# Mutating a nanobody against PaaI

The target is the bacterial hydroxyphenylacetyl-CoA thioesterase PaaI.

Target sequence: MFAADEASQALGIKVLELKPGGALLEMTVSDTMVNGHGIAHGGFVFLLADTAFACACNYPGAVTVAASADITFVSPARIGEVLTARAVERHRYGRSGIYDVTVTCGERLVAEFRGNSRTLR

Starting nanobody, numbered sequentially along the chain: EVQLVESGGGVVQPGGSLRLSCAASGFTFSSNAMYWYRQAAGIERELIASISRDGDTDYVDSVKGRFTISRDNSENTMYLQMNSLRAEDTGLYYCAKLSPRDILNPRNLLENFYWGQGTLVTVSS

Modelled complex:
């Protein structure tokens, strides 16, 4: 996989807020992200949520990686829509953490994501 | 061009108070979360407090109840009211904002900040 900075730059993912255990990110659905019906491929919605998760679990501190993640797609994201991803830490236990990311367009729920993190030494 | 200018630092006795200001320009202040960091000698910069675009605040445990972050969007200024100061609060205090650039490295997010020059706070015991 290419470095996260190359993927994030290619998609225009921006960080709006950071705090320990939390992050708020934004991405506009571009024409390179959609199928022939103007609906974003789920992989881009996943990447936005995963990036928010990575920010939340790594800020401001120790190197932390994803151990697992899952996503539920609730509604389609369409070309030109601005998606917001809010990551929140639910629990920490030992070197593990549980995070939820909610992806929305305005008030409309687009996806729910859960990530499980592992802090490296 | 983004500019963040801190002021209000000085020398104070333990138990005293100071109010720091950060005058901001070169961006839409009201659309940006703002941050205070501090750096003691020989230590990396550490987050102290943050305030969201909507005014929600967050503090590290060591300053909760003693420090208050606030913002005045009409003056493009962020503040840090510091009460009950302790010797360990001594350090260089930085105003910061997130860069509009895309995320470069989620594991080193300090690279995604613009920084002021800092204002020195000295709490003499």
């Amino acid at each position: 996989m290419f470095a996260a900075d190359e993927a994030s730059q290619a998609l225009g993912i921006k960080v709006l807020e950071l705090k320990p255990g939390g992050a708020l990110l934004e991405m506009t659905v571009s024409d390179t992200m959609v199928n022939g019906h103007g609906i974003a491929h789920g992989g881009f919605v996943f990447l936005l949520a995963d990036t928010a998760f990575a920010c939340a679990c790594n800020y401001p501190g120790a190197v932390t990686v994803a151990a697992s993640a899952d996503i539920t797609f609730v509604s389609p994201a369409r070309i030109g829509e601005v998606l917001t991803a809010r990551a929140v830490e639910r629990h920490r236990y030992g070197r593990s953490g549980i995070y939820d990311v909610t992806v929305t367009c305005g008030e409309r729920l687009v996806a729910e994501f859960r990530g499980n993190s592992r802090t490296l030494r | 061009e983004v500019q963040l200018v801190e002021s209000g630092g000085g020398v104070v006795q333990p138990g005293g108070s100071l109010r720091l200001s950060c005058a901001a320009s070169g961006f839409t202040f009201s659309s940006n979360a703002m941050y205070w960091y501090r750096q003691a000698a020989g230590i990396e910069r550490e987050l102290i407090a943050s305030i969201s675009r909507d005014g929600d605040t967050d503090y590290v445990d060591s300053v909760k109840g003693r420090f208050t972050i606030s913002r005045d969007n009409s003056e493009n200024t962020m503040y840090l009211q510091m009460n009950s100061l302790r010797a360990e609060d001594t350090g260089l205090y930085y105003c910061a904002k997130l860069s509009p650039r895309d995320i470069l490295n989620p594991r080193n997010l300090l690279e995604n900040f613009y920084w002021g020059q800092g204002t020195l706070v000295t709490v003499s015991s």

Every verdict on binding here is computed from predicted structures, and nothing is measured.

## The CDR3 loop

Problem: The nanobody's Asp102 forms a salt bridge with target Lys14 and rests against Gln9 and Gly12, while its Leu104 meets target Asp5. What do Asp102Asn and Leu104Gly do?

Solution: The pair is predicted to be harmful, so the starting design remains the incumbent, the best so far. No reliable binding pose emerges. Losing the charge, loosening the loop with glycine, or both could be responsible.

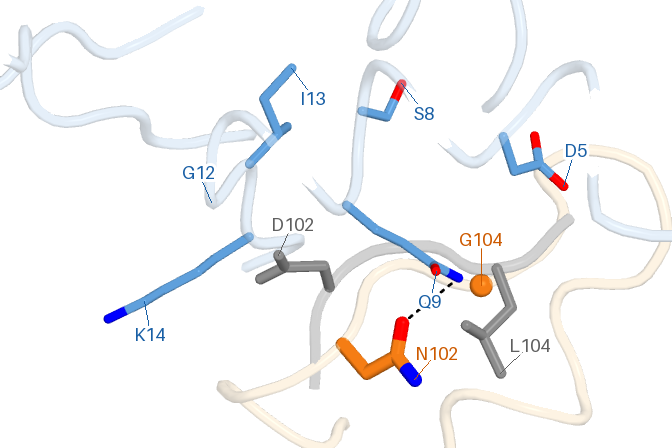
Asp102Asn and Leu104Gly near target Asp5, Gln9 and Lys14, with old side chains gray, new ones orange and target residues blue. Each close-up shows one of several predicted models, with close polar atoms joined by dashes; some don't hold up in repeat predictions, and the text doesn't count them.

Problem: Binder Leu98 lies along the target strand from Val15 to Leu18, and binder Ile103 touches target Val15 and Leu25. How do Leu98Arg and Ile103Met fare?

Solution: The calculation strongly disfavors them and cannot place the nanobody confidently. Burying arginine's charge against the strand may be costly, though methionine could contribute.

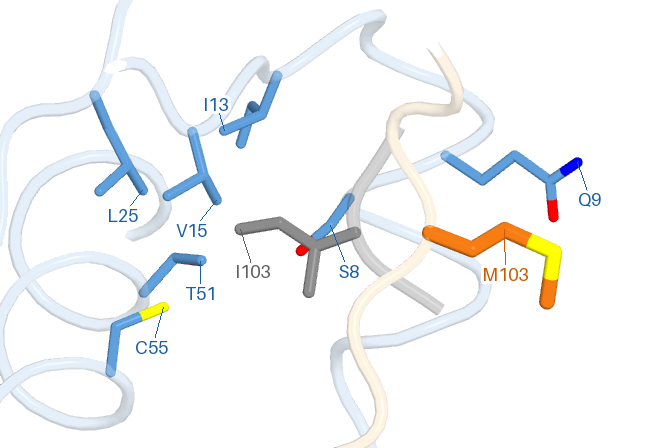
Ile103Met among target Ile13, Val15 and Leu25.

## CDR2 and the target strand

Problem: Binder Ser52 only grazes target Glu17, as binder Asp58 does target Lys19 and Pro20. What comes of Ser52Tyr with Asp58His?

Solution: This design is favored and becomes the incumbent. Tyr52 lies against target Glu17 and Lys19 and hydrogen-bonds to the Leu18 backbone, while His58 sits on target Pro20. Binder Ile103 also gains target Ile13 and Thr51. The larger rings probably span a gap the shorter side chains leave open.

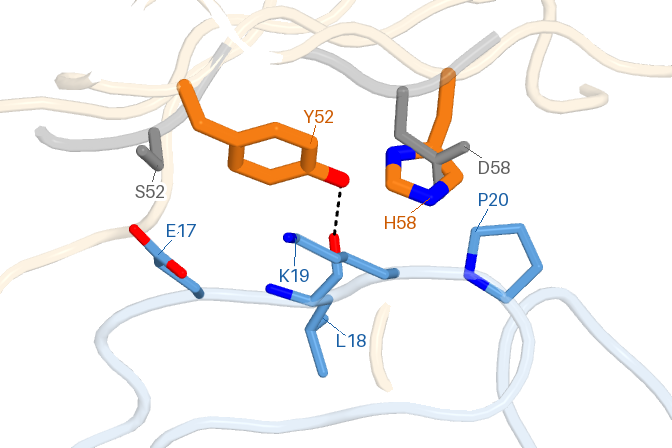
Ser52Tyr and Asp58His beside target Glu17, Leu18, Lys19 and Pro20.

## CDR3 and neighboring CDR1

Problem: Binder Ile103 touches target Ile13, Val15 and Thr51, with a backbone hydrogen bond to Ile13. Binder Leu109 meets target Leu18, Cys55 and Tyr59. What about Ile103Pro and Leu109Ile?

Solution: They are predicted to be harmless but bring no gain, so the incumbent stays. The pose shifts: Pro103 moves to target Ser8, Gln9 and Ala10, and Ile109 adds target Asn58. Proline cannot donate a backbone hydrogen bond, but new contacts may offset the losses.

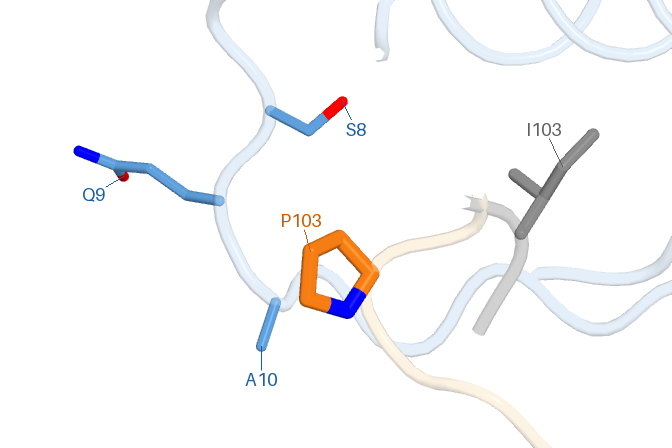
Ile103Pro near target Ser8, Gln9 and Ala10, with the old binder overlaid on the new pose.

Problem: In CDR1, Tyr35 hydrogen-bonds to the backbone of target Leu18. Binder Arg107 skims target Asn58, Thr64 and Val65. How do Tyr35Phe and Arg107Gln perform?

Solution: They are predicted to be very harmful, leaving no dependable pose. Removing the bonding hydroxyl is the likelier cause, although this design cannot separate the mutations.

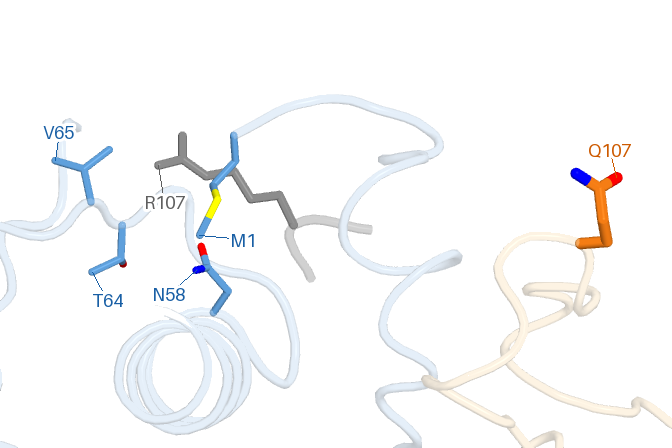
Arg107Gln, overlaid on the earlier pose, near target Asn58, Thr64 and Val65.

Problem: Binder Arg101 makes only glancing contact with target Lys14. Does reversing its charge with Arg101Glu matter?

Solution: The calculation is indifferent, and the mutation is not kept. Glu101 also just brushes the lysine, probably too loosely for opposite charges to help.

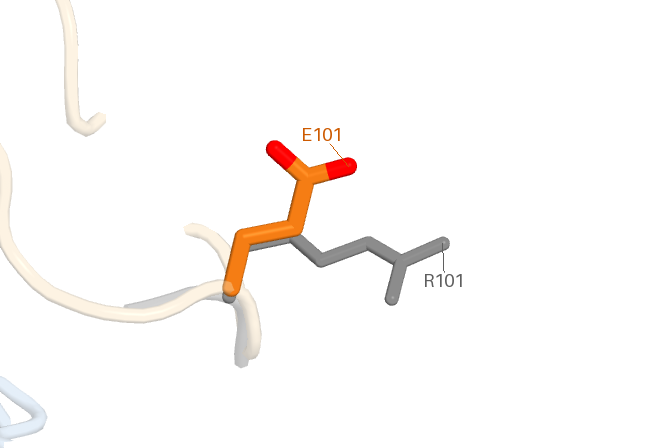
Arg101Glu, with no target residue close enough to draw.

Problem: Binder Leu98 now rests on target Val15, Glu17 and Leu18. What does Leu98Asp do?

Solution: It is strongly disfavored by the calculation, and no convincing pose appears. A carboxylate likely sits badly beside hydrophobic side chains and the target's negative Glu17.

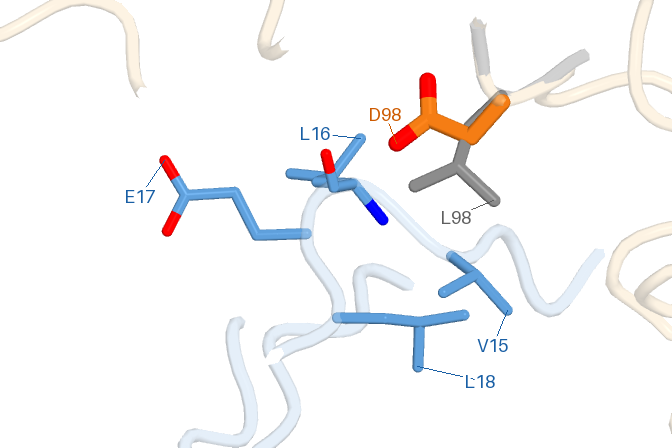
Leu98Asp, overlaid on the earlier pose, beside target Val15 through Leu18.

## CDR3 and the helix around target Cys55

Problem: Binder Leu109 sits against target Leu18, Cys55 and Tyr59. How does Leu109Phe compare?

Solution: The mutation is predicted to be helpful and is carried forward. Phe109 keeps those partners and adds target Asn58 and Pro60. Its broad ring probably covers this largely nonpolar patch better, outweighing backbone hydrogen bonds lost at binder Pro100 and Ile103.

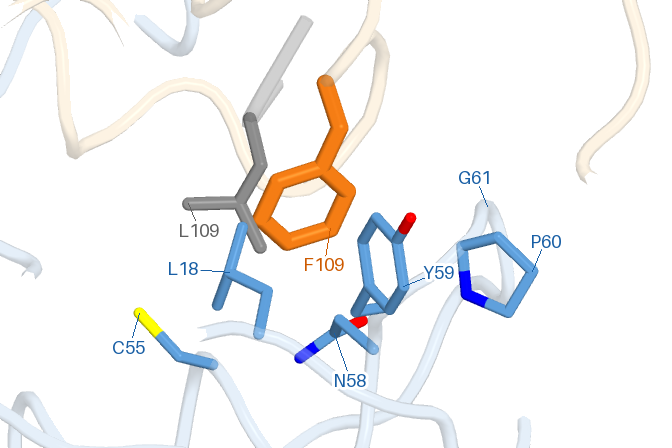
Leu109Phe with target Leu18, Cys55, Asn58, Tyr59 and Pro60.

Problem: Binder Phe109 covers that patch, while binder Leu104 hardly reaches target Asp5, Ser8 and Thr51. What happens with Leu104Phe and Phe109Ser?

Solution: The calculation heavily disfavors the pair. Phe104 finds target Val15 and Cys55, but Ser109 retains only target Tyr59. A ring at 104 apparently cannot replace the one at 109.

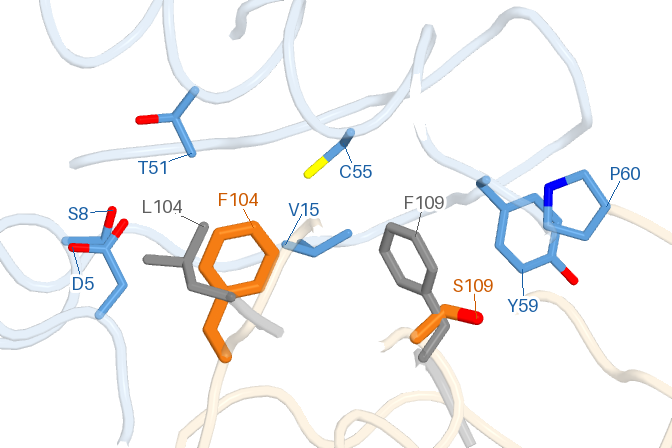
Leu104Phe and Phe109Ser near target Asp5, Val15, Cys55 and Tyr59.

Problem: Binder Pro106 leans on target Asn58. What is the effect of Pro106Val?

Solution: Favored by the calculation, this design takes over as incumbent. Val106 keeps target Asn58 and adds Phe2, Ala54 and Cys55. Its branched, nonpolar side chain seems to fit the helix surface better than proline's ring.

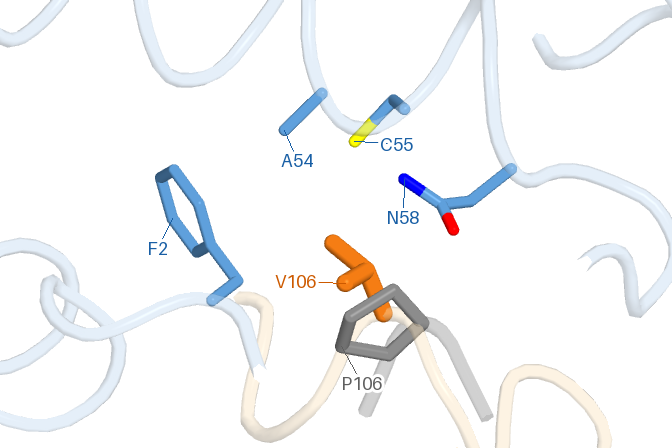
Pro106Val with target Phe2, Ala54, Cys55 and Asn58.

## Along target Glu17, Leu18 and Lys19

Problem: In CDR2, Asp56 forms a salt bridge with target Lys19, while binder Leu98 contacts target Glu17 and Leu18. Where do Asp56Asn and Leu98Glu lead?

Solution: Together they are predicted to be very harmful, with no trustworthy pose. Charge at 98 is again suspect, though losing the salt bridge may also matter.

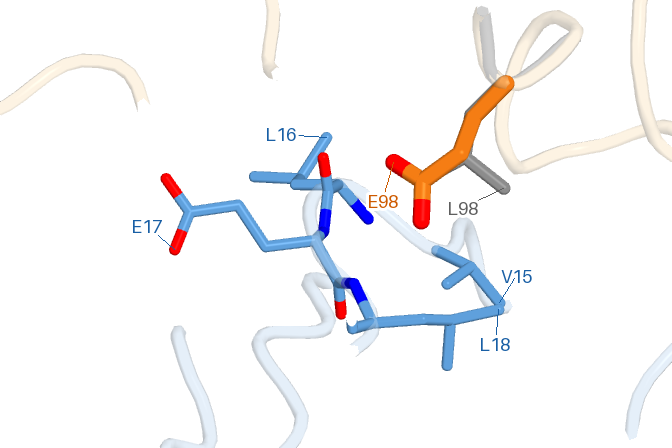
Leu98Glu, overlaid on the earlier pose, beside target Val15 through Leu18.

Problem: Binder Tyr52 spans target Glu17 to Lys19 and hydrogen-bonds to the Leu18 backbone. What does the reversion Tyr52Ser do?

Solution: It is disfavored by the calculation. Ser52 scarcely reaches target Glu17, and binder Phe109 loses target Pro60. This suggests tyrosine contributes in its own right, whatever binder His58 adds.

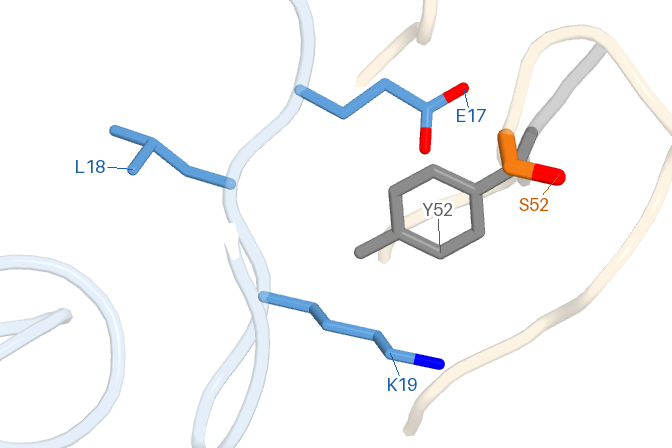
Tyr52Ser beside target Glu17, Leu18 and Lys19.

Problem: Binder Tyr52 offers that strand both a ring and a hydroxyl. What if Tyr52Phe leaves just the ring?

Solution: This is predicted to be very harmful. Phe52 touches the same target residues but loses the hydrogen bond, which points to the hydroxyl as important. The contacts do not explain why phenylalanine costs more than serine.

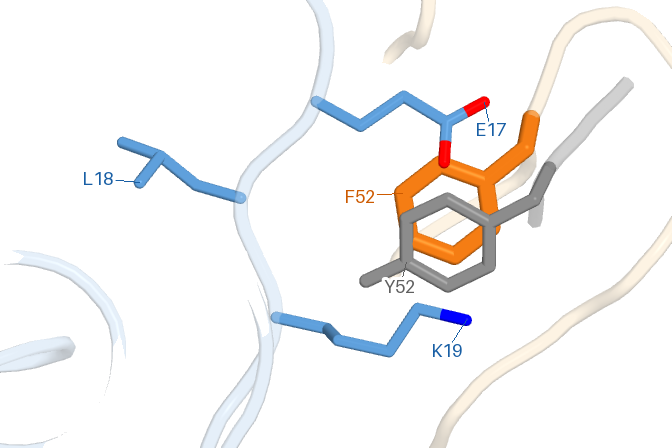
Tyr52Phe beside target Glu17, Leu18 and Lys19.

## Between target Leu18 and Tyr59

Problem: Binder Tyr35 bonds to the target's Leu18 backbone, and binder Phe109 covers target Leu18, Cys55 and Asn58 through Pro60. How do Tyr35Lys and Phe109Leu fare?

Solution: The calculation strongly disfavors them and settles on no clear pose. Leucine at 109 supports a pose in earlier designs, so lysine may be the larger problem, though it is not tested alone.

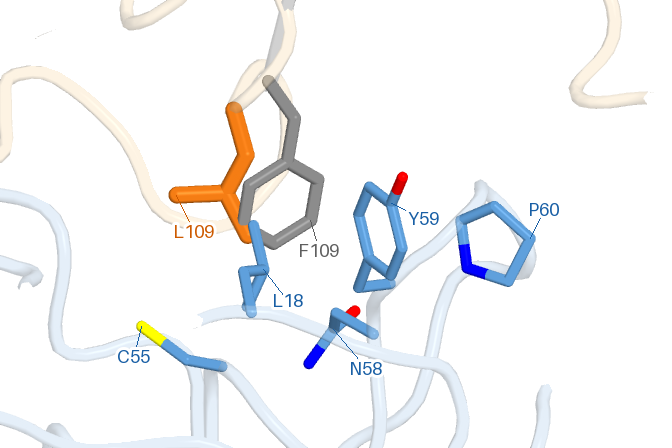
Phe109Leu with target Leu18, Cys55, Asn58, Tyr59 and Pro60.

Problem: Late in CDR3, Phe113 presses against target Leu18 and Tyr59. What follows from Phe113Lys?

Solution: The mutation is predicted to be highly harmful. Lys113 finds no lasting partner and the nanobody shifts, gaining contacts at target Leu16 and Glu17 while its framework loses contacts with target Pro20 and Tyr59. The ring probably anchors the original orientation.

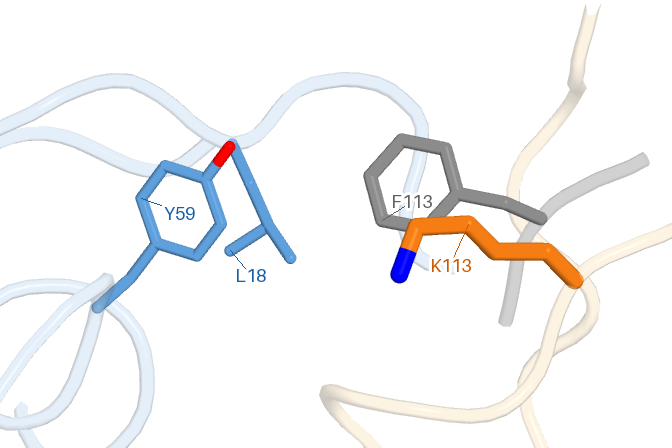
Phe113Lys with target Leu18 and Tyr59.

Problem: Binder Leu98 lies on target Glu17 and Leu18. How does the larger but still nonpolar Leu98Phe do?

Solution: It is heavily disfavored. Phe98 reaches target Val15, Leu18 and Cys55, but the pose moves. Binder Tyr37 trades its hydrogen bond from target Tyr59 to the Pro60 backbone, and binder Leu47 leaves target Pro20. Shape appears to matter here as well as hydrophobicity.

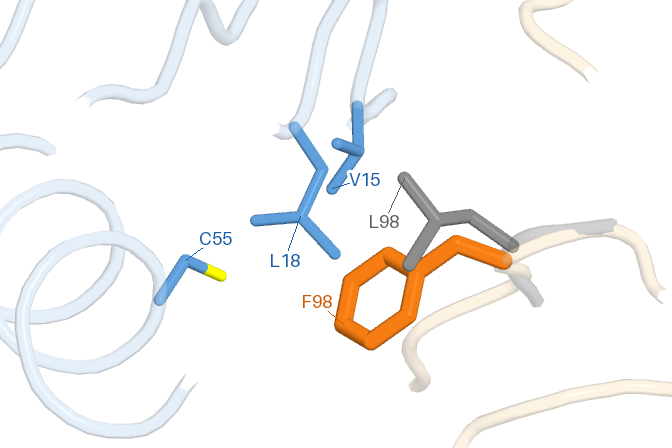
Leu98Phe near target Val15, Leu18 and Cys55, with the old binder overlaid on the new pose.

Problem: Binder Val106 and Phe109 share the target surface around Cys55 and Asn58. What do Val106Asp and Phe109Ile do?

Solution: They are predicted to be very harmful, and the incumbent stands. Asp106 makes no consistent contact, and Ile109 keeps only target Leu18 and Tyr59. Added charge and reduced bulk probably combine to uncover the helix.

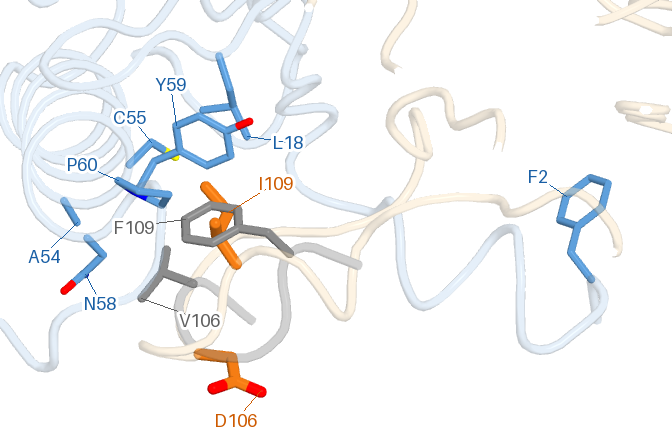
Val106Asp and Phe109Ile near target Phe2, Leu18, Cys55 and Tyr59.

## The whole interface

The best design carries Ser52Tyr, Asp58His, Pro106Val and Leu109Phe. The calculation strongly favors it over the start, though its predicted interface is only moderately confident.

Final sequence: EVQLVESGGGVVQPGGSLRLSCAASGFTFSSNAMYWYRQAAGIERELIASIYRDGDTHYVDSVKGRFTISRDNSENTMYLQMNSLRAEDTGLYYCAKLSPRDILNVRNFLENFYWGQGTLVTVSS

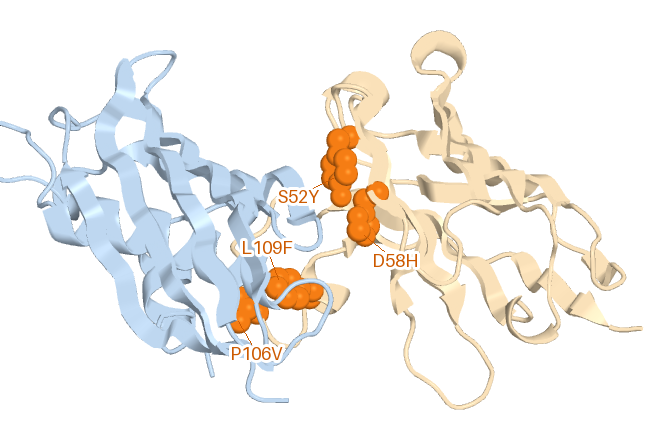
The final complex, with the target pale blue, the binder pale orange and side chains that differ from the start as orange spheres.

Along the target strand, the predictions favor binder tyrosines that hydrogen-bond to the backbone of target Leu18. The evidence is direct for Tyr52 and comes from paired mutations for Tyr35. Binder position 98 does best as leucine, ahead of charged residues or a bulkier ring.

Across target Leu18, Cys55 and Tyr59, they favor nonpolar cover from the binder: valine at 106 and phenylalanine at 109 and 113, supported by framework Tyr37 and Leu47. Binder Arg53, Asp56 and Asp102 add modelled salt bridges to target Glu17, Lys19 and Lys14, respectively, though none is tested alone.

Binder position 101 appears tolerant of a charge swap. The predictions argue against charge at 98, 106 or 113, shrinking 109 to serine, and removing the tyrosine hydroxyls at 35 or 52.